# Mutating a minibinder against an Actinomycetes nitroreductase

The target is a nitroreductase from Actinomycetes.

Target sequence: MPRSLDDATLTGLVADATAAPSMHNAQPWQFRYTRAGHTLTLLADLDRALPEEDPATRALHVGCGAALLNLRVSAAHHGLEAVTTLLPEPSAPAVLASVRLGVRAVARPAHENEARGGGEARGGGEATAEDEARAGGEARGEGEAPTGSEAPTGGALTENEALAALHPAIEQRHTSRYPFDDALVPEDVRALLVAAARAEGADFSFLASPHLETVLGLIRDAEGYDRGDPGREAEQHRWTRDTKTEAPVDGIPDYAFGPRDAHEQATTRDFVGTGVLPGRARVPFEKRPQLALLTTSSDHSVDWLRAGQALERVLLLATLHGVSTSFSTQPIEWPDLRWVLRDPVFGSGHAQMIIRLGYGPTAPRTPRRPTNQVLTIEP

Starting binder: SRREFIRKQLRAMVESLIERTQRLLGLPPTDPELIAQVKRNFQELLDNVAKNGFPDLVPMLEEAHAELM

Backbone model:
Amino acid sequence: MPRSLDDATLTGLVADATAAPSMHNAQPWQFRYTRAGHTLTLLADLDRALPEEDPATRALHVGCGAALLNLRVSAAHHGLEAVTTLLPEPSAPAVLASVRLGVRAVARPAHENEARGGGEARGGGEATAEDEARAGGEARGEGEAPTGSEAPTGGALTENEALAALHPAIEQRHTSRYPFDDALVPEDVRALLVAAARAEGADFSFLASPHLETVLGLIRDAEGYDRGDPGREAEQHRWTRDTKTEAPVDGIPDYAFGPRDAHEQATTRDFVGTGVLPGRARVPFEKRPQLALLTTSSDHSVDWLRAGQALERVLLLATLHGVSTSFSTQPIEWPDLRWVLRDPVFGSGHAQMIIRLGYGPTAPRTPRRPTNQVLTIEP
Amino acid sequence: SRREFIRKQLRAMVESLIERTQRLLGLPPTDPELIAQVKRNFQELLDNVAKNGFPDLVPMLEEAHAELM
């Protein structure tokens, strides 16, 4: 019988969830926990939408999907089962997901399959659930024994184990707007990232020439379009923070912009038109950036939420492998450019994110709103 | 103009698509499903180019599409 979670655990889950990236660090999410239903509901915070750059709220949904993946990782880390339903209320589209949380049944290592309650007639031994851990989840159960069947070390992880293993990366993951060095992400790591996206229902593919050069050109064209659009420029400025006069909890603080590319070829958004940081250093960026494209087969709000979950799973896994990342959403924000991003020979689907990958210095953290501003607990 | 920038990128993409597809078809027998996917992607690009108002690129794509068939 599930029990309502205590406030400290809920606060921890939501703090992990809100570490997710969002466009302009707008953090366009709210969480509501209903004790009677043991359900944590994720809602779009439309007051934090970006009407000029994201009028359809596609990027808002991607950011919220990333927060949802972090929530699932945090739940697994705490030994909780999380049953997620996307867009559970068709008449209320701002209700993005409901996550029913419960304590997992604990399986004894040697008898994991018994803990699932299969068969019947079992005489005995059921209390298992416990496998041997102990630990924080001990309220439920105990340590992990070795079998279930004997899983050899190095074998495949269960989905919950795979999610829980990502938890340390939640605090470590940061968007890096610094130059990356020339080291290539190894093929085995690339394959892991591709598989991580597929586990969440999206495709993740590294760009190769000549498609890479087309995408680089589109990113540069989109930067020019932004600078020619006063509404978008004003919106970008509105989400910039001057830390000399305030301690921001949202938006992009001045210390997080990083240097400008001396050759004006970098894929990260430059923010030159905002005027907020005159005198940013100019340094050379990598001449051949490593880019990947995240795509979904359809382009509806449920697909945007799946894309956000896939994105975050990729980012957390990349972080565990020491890979730095940043985004180049500019051409996706212009419908005339977005459809051109796909690889016309091998690719299909709808572009949801362009990810830049490589190796560079540790990036500064961007701020987050305190949990009490994003979590509401109801009876 | 925005349309001129898009046209330039599309022309480069169309030329690259033609070259890459011809190279793919010059290899040993290819999985029929891969061929069908390439044909669908060509048709989708042709439809998008026509729909978005770049009619000067349509003949180039139609010629390449016919060679793919």
């Amino acid at each position: 019988m599930p029990r309502s979670l205590d406030d400290a655990t809920l606060t921890g889950l939501v703090a992990d969830a809100t570490a997710a990236p969002s466009m302009h660090n707008a953090q366009p999410w709210q969480f509501r926990y209903t004790r009677a239903g043991h359900t944590l509901t994720l809602l779009a915070d439309l007051d934090r939408a970006l009407p000029e750059e994201d009028p359809a709220t596609r990027a808002l949904h991607v950011g919220c999907g990333a927060a949802l993946l972090n929530l699932r990782v945090s739940a697994a880390h705490h030994g909780l089962e999380a049953v997620t339903t996307l867009l559970p209320e068709p008449s209320a589209p701002a209700v993005l997901a409901s996550v029913r949380l419960g304590v997992r049944a604990v399986a004894r290592p040697a008898h994991e399959n018994e803990a699932r309650g299969g068969g019947e007639a079992r005489g005995g031994g059921e209390a298992t659930a416990e496998d041997e851990a102990r630990a924080g989840g001990e309220a439920r159960g105990e340590g992990e024994a070795p079998t279930g069947s004997e899983a050899p070390t190095g074998g495949a992880l269960t989905e919950n184990e795979a999610l829980a293993a990502l938890h340390p990366a939640i605090e470590q993951r940061h968007t890096s707007r610094y130059p990356f060095d020339d080291a290539l992400v190894p093929e085995d790591v690339r394959a892991l990232l591709v598989a991580a996206a597929r586990a969440e229902g999206a495709d993740f593919s590294f760009l190769a020439s000549p498609h890479l050069e087309t995408v680089l050109g589109l990113i540069r064209d989109a930067e020019g379009y932004d600078r020619g659009d006063p509404g978008r420029e004003a919106e970008q400025h509105r989400w910039t923070r001057d830390t000399k006069t305030e301690a921001p909890v949202d938006g992009i603080p001045d210390y997080a912009f990083g240097p400008r590319d001396a050759h004006e070829q970098a894929t990260t958004r430059d923010f030159v038109g905002t005027g907020v940081l005159p005198g940013r250093a100019r340094v050379p960026f990598e001449k051949r950036p490593q880019l990947a494209l995240l795509t979904t087969s359809s382009d509806h709000s449920v697909d945007w939420l799946r894309a956000g979950q896939a994105l975050e799973r990729v980012l957390l896994l990349a972080t565990l492998h020491g890979v730095s990342t940043s985004f180049s959403t500019q051409p996706i924000e212009w419908p005339d450019l977005r459809w051109v991003l796909r690889d016309p020979v091998f690719g299909s689907g709808h572009a949801q994110m362009i990810i830049r990958l490589g190796y560079g210095p540790t990036a500064p953290r961007t701020p987050r709103r305190p949990t009490n501003q994003v979590l509401t607990i109801e009876p | 103009s925005r349309r001129e920038f898009i046209r330039k990128q599309l022309r480069a993409m169309v030329e690259s698509l033609i070259e890459r597809t011809q190279r793919l078809l010059g290899l040993p027998p290819t999985d029929p499903e891969l061929i069908a996917q390439v044909k669908r992607n060509f048709q989708e690009l042709l439809d998008n180019v026509a729909k978005n108002g770049f009619p000067d690129l349509v003949p180039m794509l139609e010629e390449a599409h016919a060679e793919l068939m």

All structures and effects on binding here are computed from a model's assessment of the interface, not measured.

## Round 1: R2I+V38M+N41L

In the starting binder, R2 rests on target Y225 and W334, V38 grazes V345, and N41 hydrogen-bonds to the backbone of V345 and G347.

With these mutations, the target is predicted to find the binder a looser partner, so the starting design remains the parent. No reliable pose emerges. Leucine cannot make asparagine's side-chain hydrogen bonds, which may contribute.

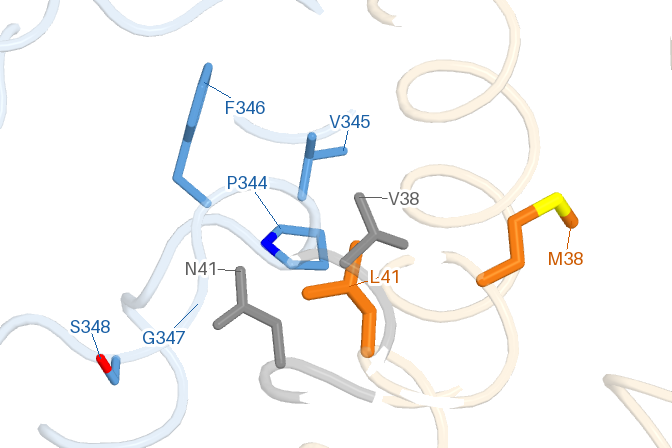
Binder mutations N41L and V38M, with old side chains gray, new ones orange, and target residues P344 to S348 blue. Only one of the repeated predictions is pictured each time, with dashes for its possible hydrogen bonds; a bond that most other predictions lack is treated as absent in the text.

## Round 2: S16T+L57F

Binder S16, on helix 1, lies against target P210, while L57, on helix 3, makes no consistent contact.

The variant is modelled to associate more readily and becomes the parent. T16 reaches both P210 and P344, plausibly because its extra methyl group suits the nonpolar proline rings. F57 has no lasting target contact at this stage, though an indirect contribution is possible.

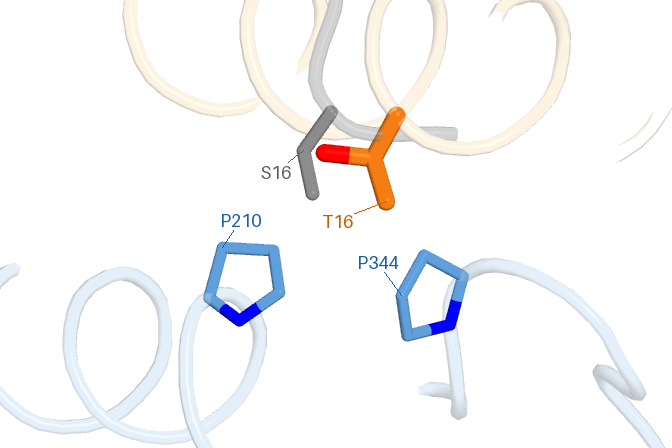
S16T beside target P210 and P344.

## Round 3: L10M+M13E+R20E

Along binder helix 1, L10 touches target W339, M13 meets V340, R342 and P344, and R20 leans on V345.

Here predicted binding suffers badly, and the parent stays. The model cannot place the variant with confidence. One likely cost is burying a glutamate at position 13 against a largely nonpolar patch.

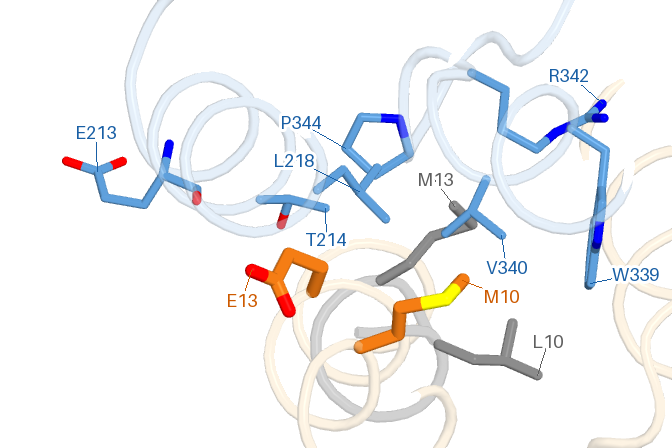
M13E and L10M, laid onto the parent's pose, near target L218, W339, V340, R342 and P344.

## Round 4: Q9S+V49Y

Binder Q9 sits against target L218, and V49, on helix 2, against W339.

Taken together, the mutations appear to strongly disfavor binding in the model and are dropped. There is no dependable pose to inspect, but serine may be too short to cover L218, and tyrosine too bulky beside W339.

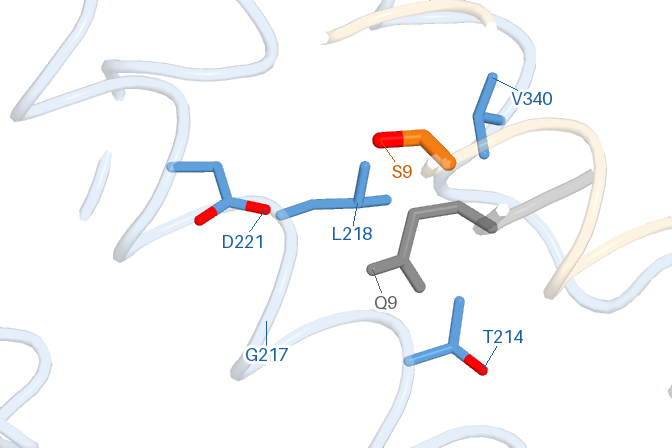
Q9S among target T214, G217, L218 and D221.

## Round 5: F5E+E44L+N52T

Binder F5 nestles among target G217, L218, D221 and L337. On helix 2, E44 forms a salt bridge with target R342, and N52 touches W339.

The target is expected to find this variant a far looser partner, so the parent is kept. The pose is uncertain. F5E trades an aromatic ring for a negative charge near D221, and E44L removes a salt bridge; either could be costly.

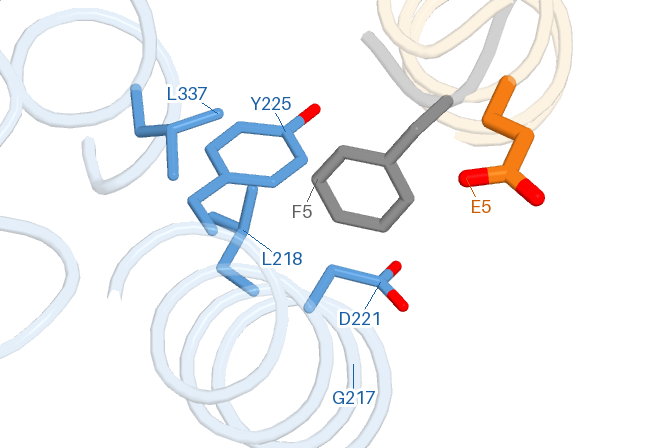
F5E, laid onto the parent's pose, with target L218, D221, Y225 and L337.

## Round 6: R20Q+V49A

Binder R20 contacts target V345, and V49 contacts W339.

This variant is predicted to associate less readily than the parent and is set aside. Q20 keeps the V345 contact, but A49 hardly reaches W339. Lost nonpolar packing on the tryptophan is the more visible explanation.

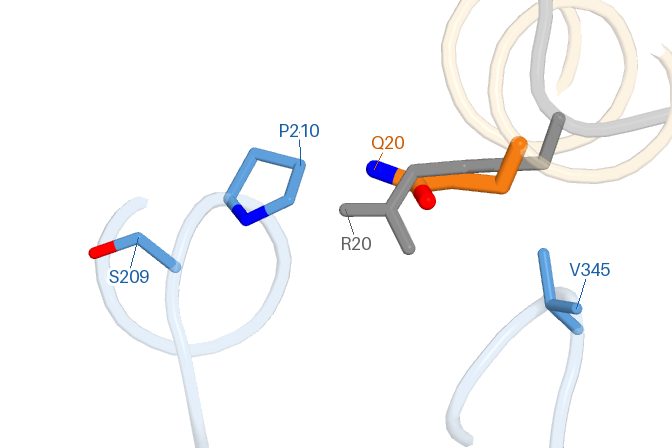
R20Q near target S209, P210 and V345.

## Round 7: A12K+M13L+R20Q

On binder helix 1, A12 only brushes target T214, M13 lies on V340, R342 and P344, and R20 meets V345.

Computed binding improves greatly, and this variant becomes the parent. The binder shifts, and both K12 and the existing K8 form salt bridges with target D221. L13 fits against W339 and P344, Q20 hydrogen-bonds to D343 while touching P210, V345 and F346, and T16 gains a hydrogen bond to T214.

Charge pairing and a better-seated helix probably work together. R20Q also appeared in round 6, so it does not guarantee a gain.

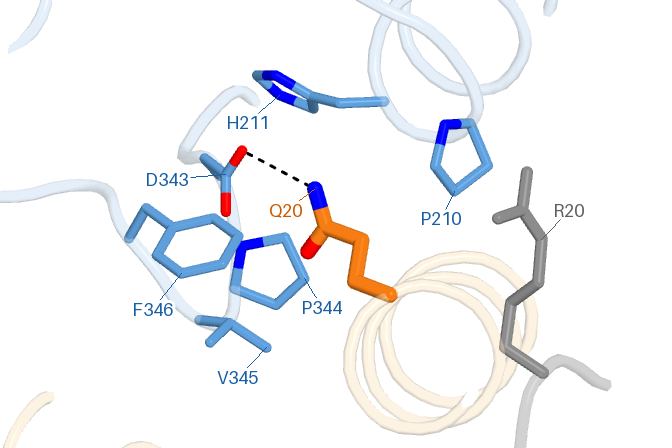
R20Q, with the old binder laid onto the new pose, near target P210, D343, V345 and F346.

## Round 8: R11Y+N48A+V49A

Binder R11 has no regular target partner. N48 hydrogen-bonds to target W339, and V49 presses against the same residue.

As a set, these mutations appear to weigh heavily against predicted binding, and the parent stands. Y11 stays off the target, A48 touches W339 without the hydrogen bond, and A49 nearly loses it. The pose shifts, breaking the K8 bridge to D221. As in round 6, shrinking V49 may loosen the hold on W339.

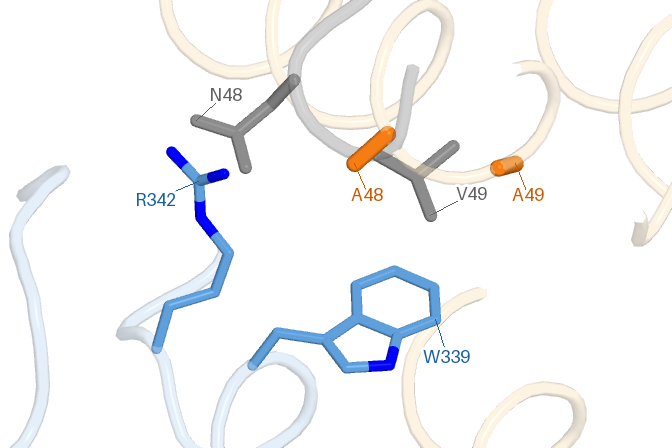
N48A and V49A beside target W339 and R342.

## Round 9: R2K+T16N+F54V

Binder R2 touches target Y225 and W334 and pairs with D229. T16 contacts P210, H211 and P344 and hydrogen-bonds to T214. F54, in a binder loop, covers P335, D336 and W339.

If these mutations are introduced, the predicted partnership is much looser, so none is kept. K2 retains only Y225, N16 keeps P210 and the T214 bond, and V54 just skims P335. Both salt bridges to D221 also vanish. Thinner packing at all three sites probably adds up.

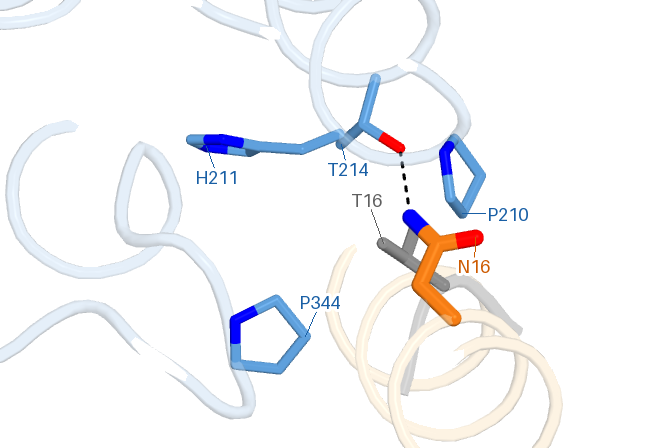
T16N with target P210, H211, T214 and P344.

## Round 10: L17T+Q20K+N48L

Binder L17 lies on target P344 and V345. Q20 hydrogen-bonds to D343 amid P210, V345 and F346, and N48 hydrogen-bonds to W339.

The variant is computed to associate far less readily, and the parent remains. In a shifted pose, T17 hydrogen-bonds to the P344 backbone but loses V345, K20 loses D343 and F346, and L48 rests on W339 and R342. The new hydrogen bond apparently cannot repay the losses. Notice that a lysine near an aspartate need not form a salt bridge.

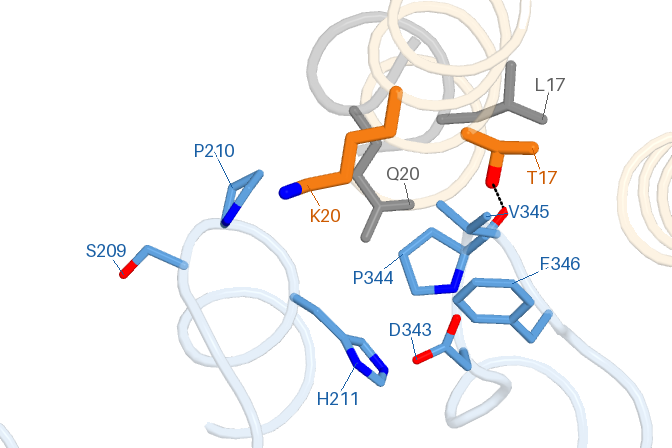
Q20K and L17T with target P210 and D343 to F346.

## Round 11: L17M+N48A+N52D

Binder L17 contacts target P344 and V345, while N48 hydrogen-bonds to W339 and N52 sits against it.

With this combination, modelled binding improves, giving a new parent. M17 preserves both nonpolar contacts, and A48 makes only glancing ones. D52 lies against W339, hydrogen-bonds to it, and forms a salt bridge with R342. A carboxylate suits both the indole NH and the arginine, so it plausibly more than replaces N48's bond, although its effect is not isolated.

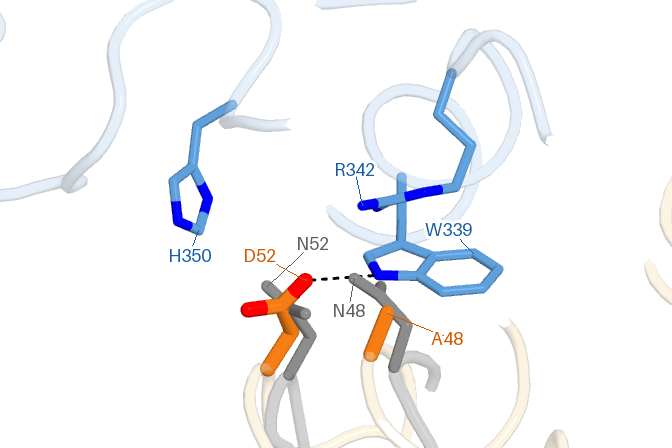
N52D and N48A near target W339, R342 and H350.

## Round 12: I6M+T21L+V38A

Binder I6 touches target D336, T21 scarcely meets V345, and V38 has no persistent target contact.

Together, the mutations appear strongly unfavorable to computed binding and are discarded. M6 adds W339, A38 now touches V345, and L21 remains marginal, while F5 loses L218 and Q20 loses F346. These mixed contact changes do not explain so large a drop.

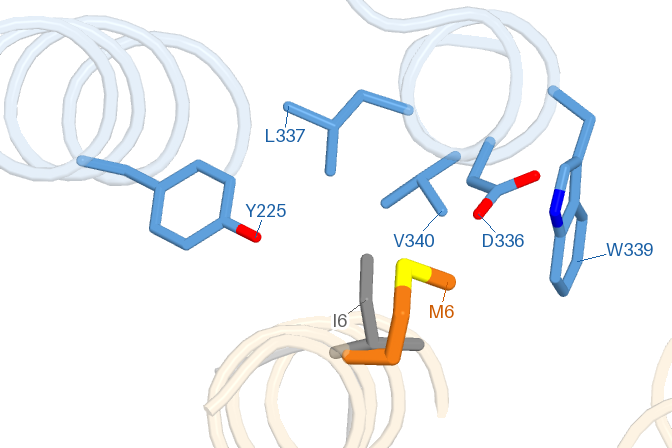
I6M with target Y225, D336, L337 and W339.

## Round 13: T16F+R23V+A48L

Binder T16 sits among target P210, H211 and P344, hydrogen-bonded to T214. R23 lies along S209 and P210 and bonds to the S209 backbone. A48 lightly brushes W339 and R342.

The target is predicted to find this binder a much looser partner, and the parent is retained. No trustworthy pose results. Phenylalanine may overfill threonine's niche, and neither F16 nor V23 can make side-chain hydrogen bonds.

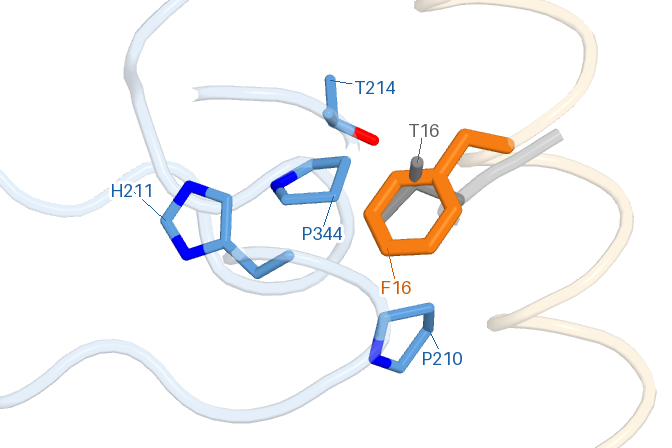
T16F among target P210, H211, T214 and P344.

## Round 14: K8N+D52G

Binder K8 pairs with target D221, while D52 pairs with R342 and hydrogen-bonds to W339.

The variant is expected to associate far less readily and is not adopted. N8 loses steady contact, and G52 hardly meets W339. Losing both salt bridges is the likely cause, and glycine may also destabilize helix 2.

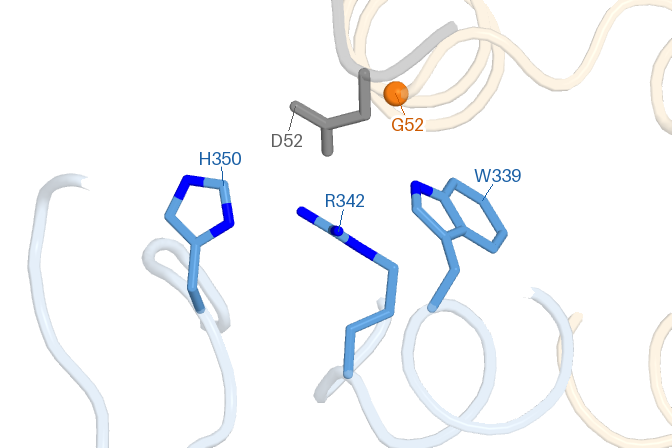
D52G beside target W339, R342 and H350.

## The resulting design

The best design comes from round 11 and carries A12K+M13L+S16T+L17M+R20Q+N48A+N52D+L57F. Its predicted binding is far better than that of the start, and its interface is modelled with confidence.

Final sequence: SRREFIRKQLRKLVETMIEQTQRLLGLPPTDPELIAQVKRNFQELLDAVAKDGFPDFVPMLEEAHAELM

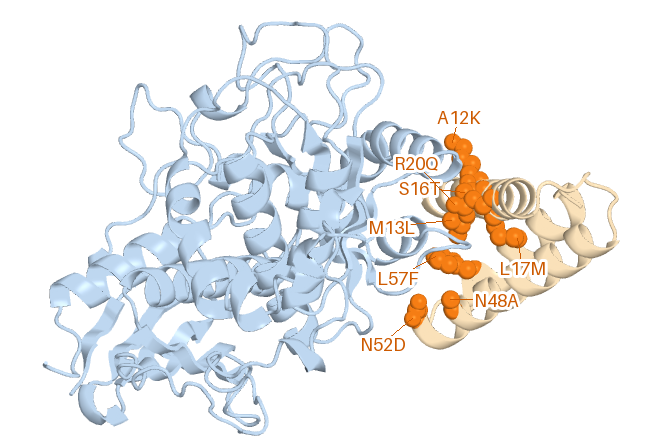
The final complex, with the target pale blue, the binder pale orange, and mutated side chains as orange spheres.

## What this target wants from a binder

Because the mutations came in groups, preferences at single positions are inferences.

Along binder helix 1, the predictions favor an aromatic F5 against target L218 and Y225, with lysines at 8 and 12 pairing with D221. Nonpolar side chains at 13 and 17 cover the target surface around P344. A compact threonine at 16 combines packing with a hydrogen bond to T214, and glutamine at 20 bonds to D343. Arginines at 2 and 23 hold the two ends of the helix against the target.

Around target W339, the predictions favor nonpolar cover from binder L10, L13, L45, V49, F54 and F57, plus an aspartate at 52 that also reaches R342. With that aspartate present, alanine is tolerated at 48.

The predictions argue against acidic residues at binder positions 5 and 13, a bulky ring at 16, alanine or tyrosine at 49, a smaller side chain at 54, and giving up the salt bridges to target D221 and R342.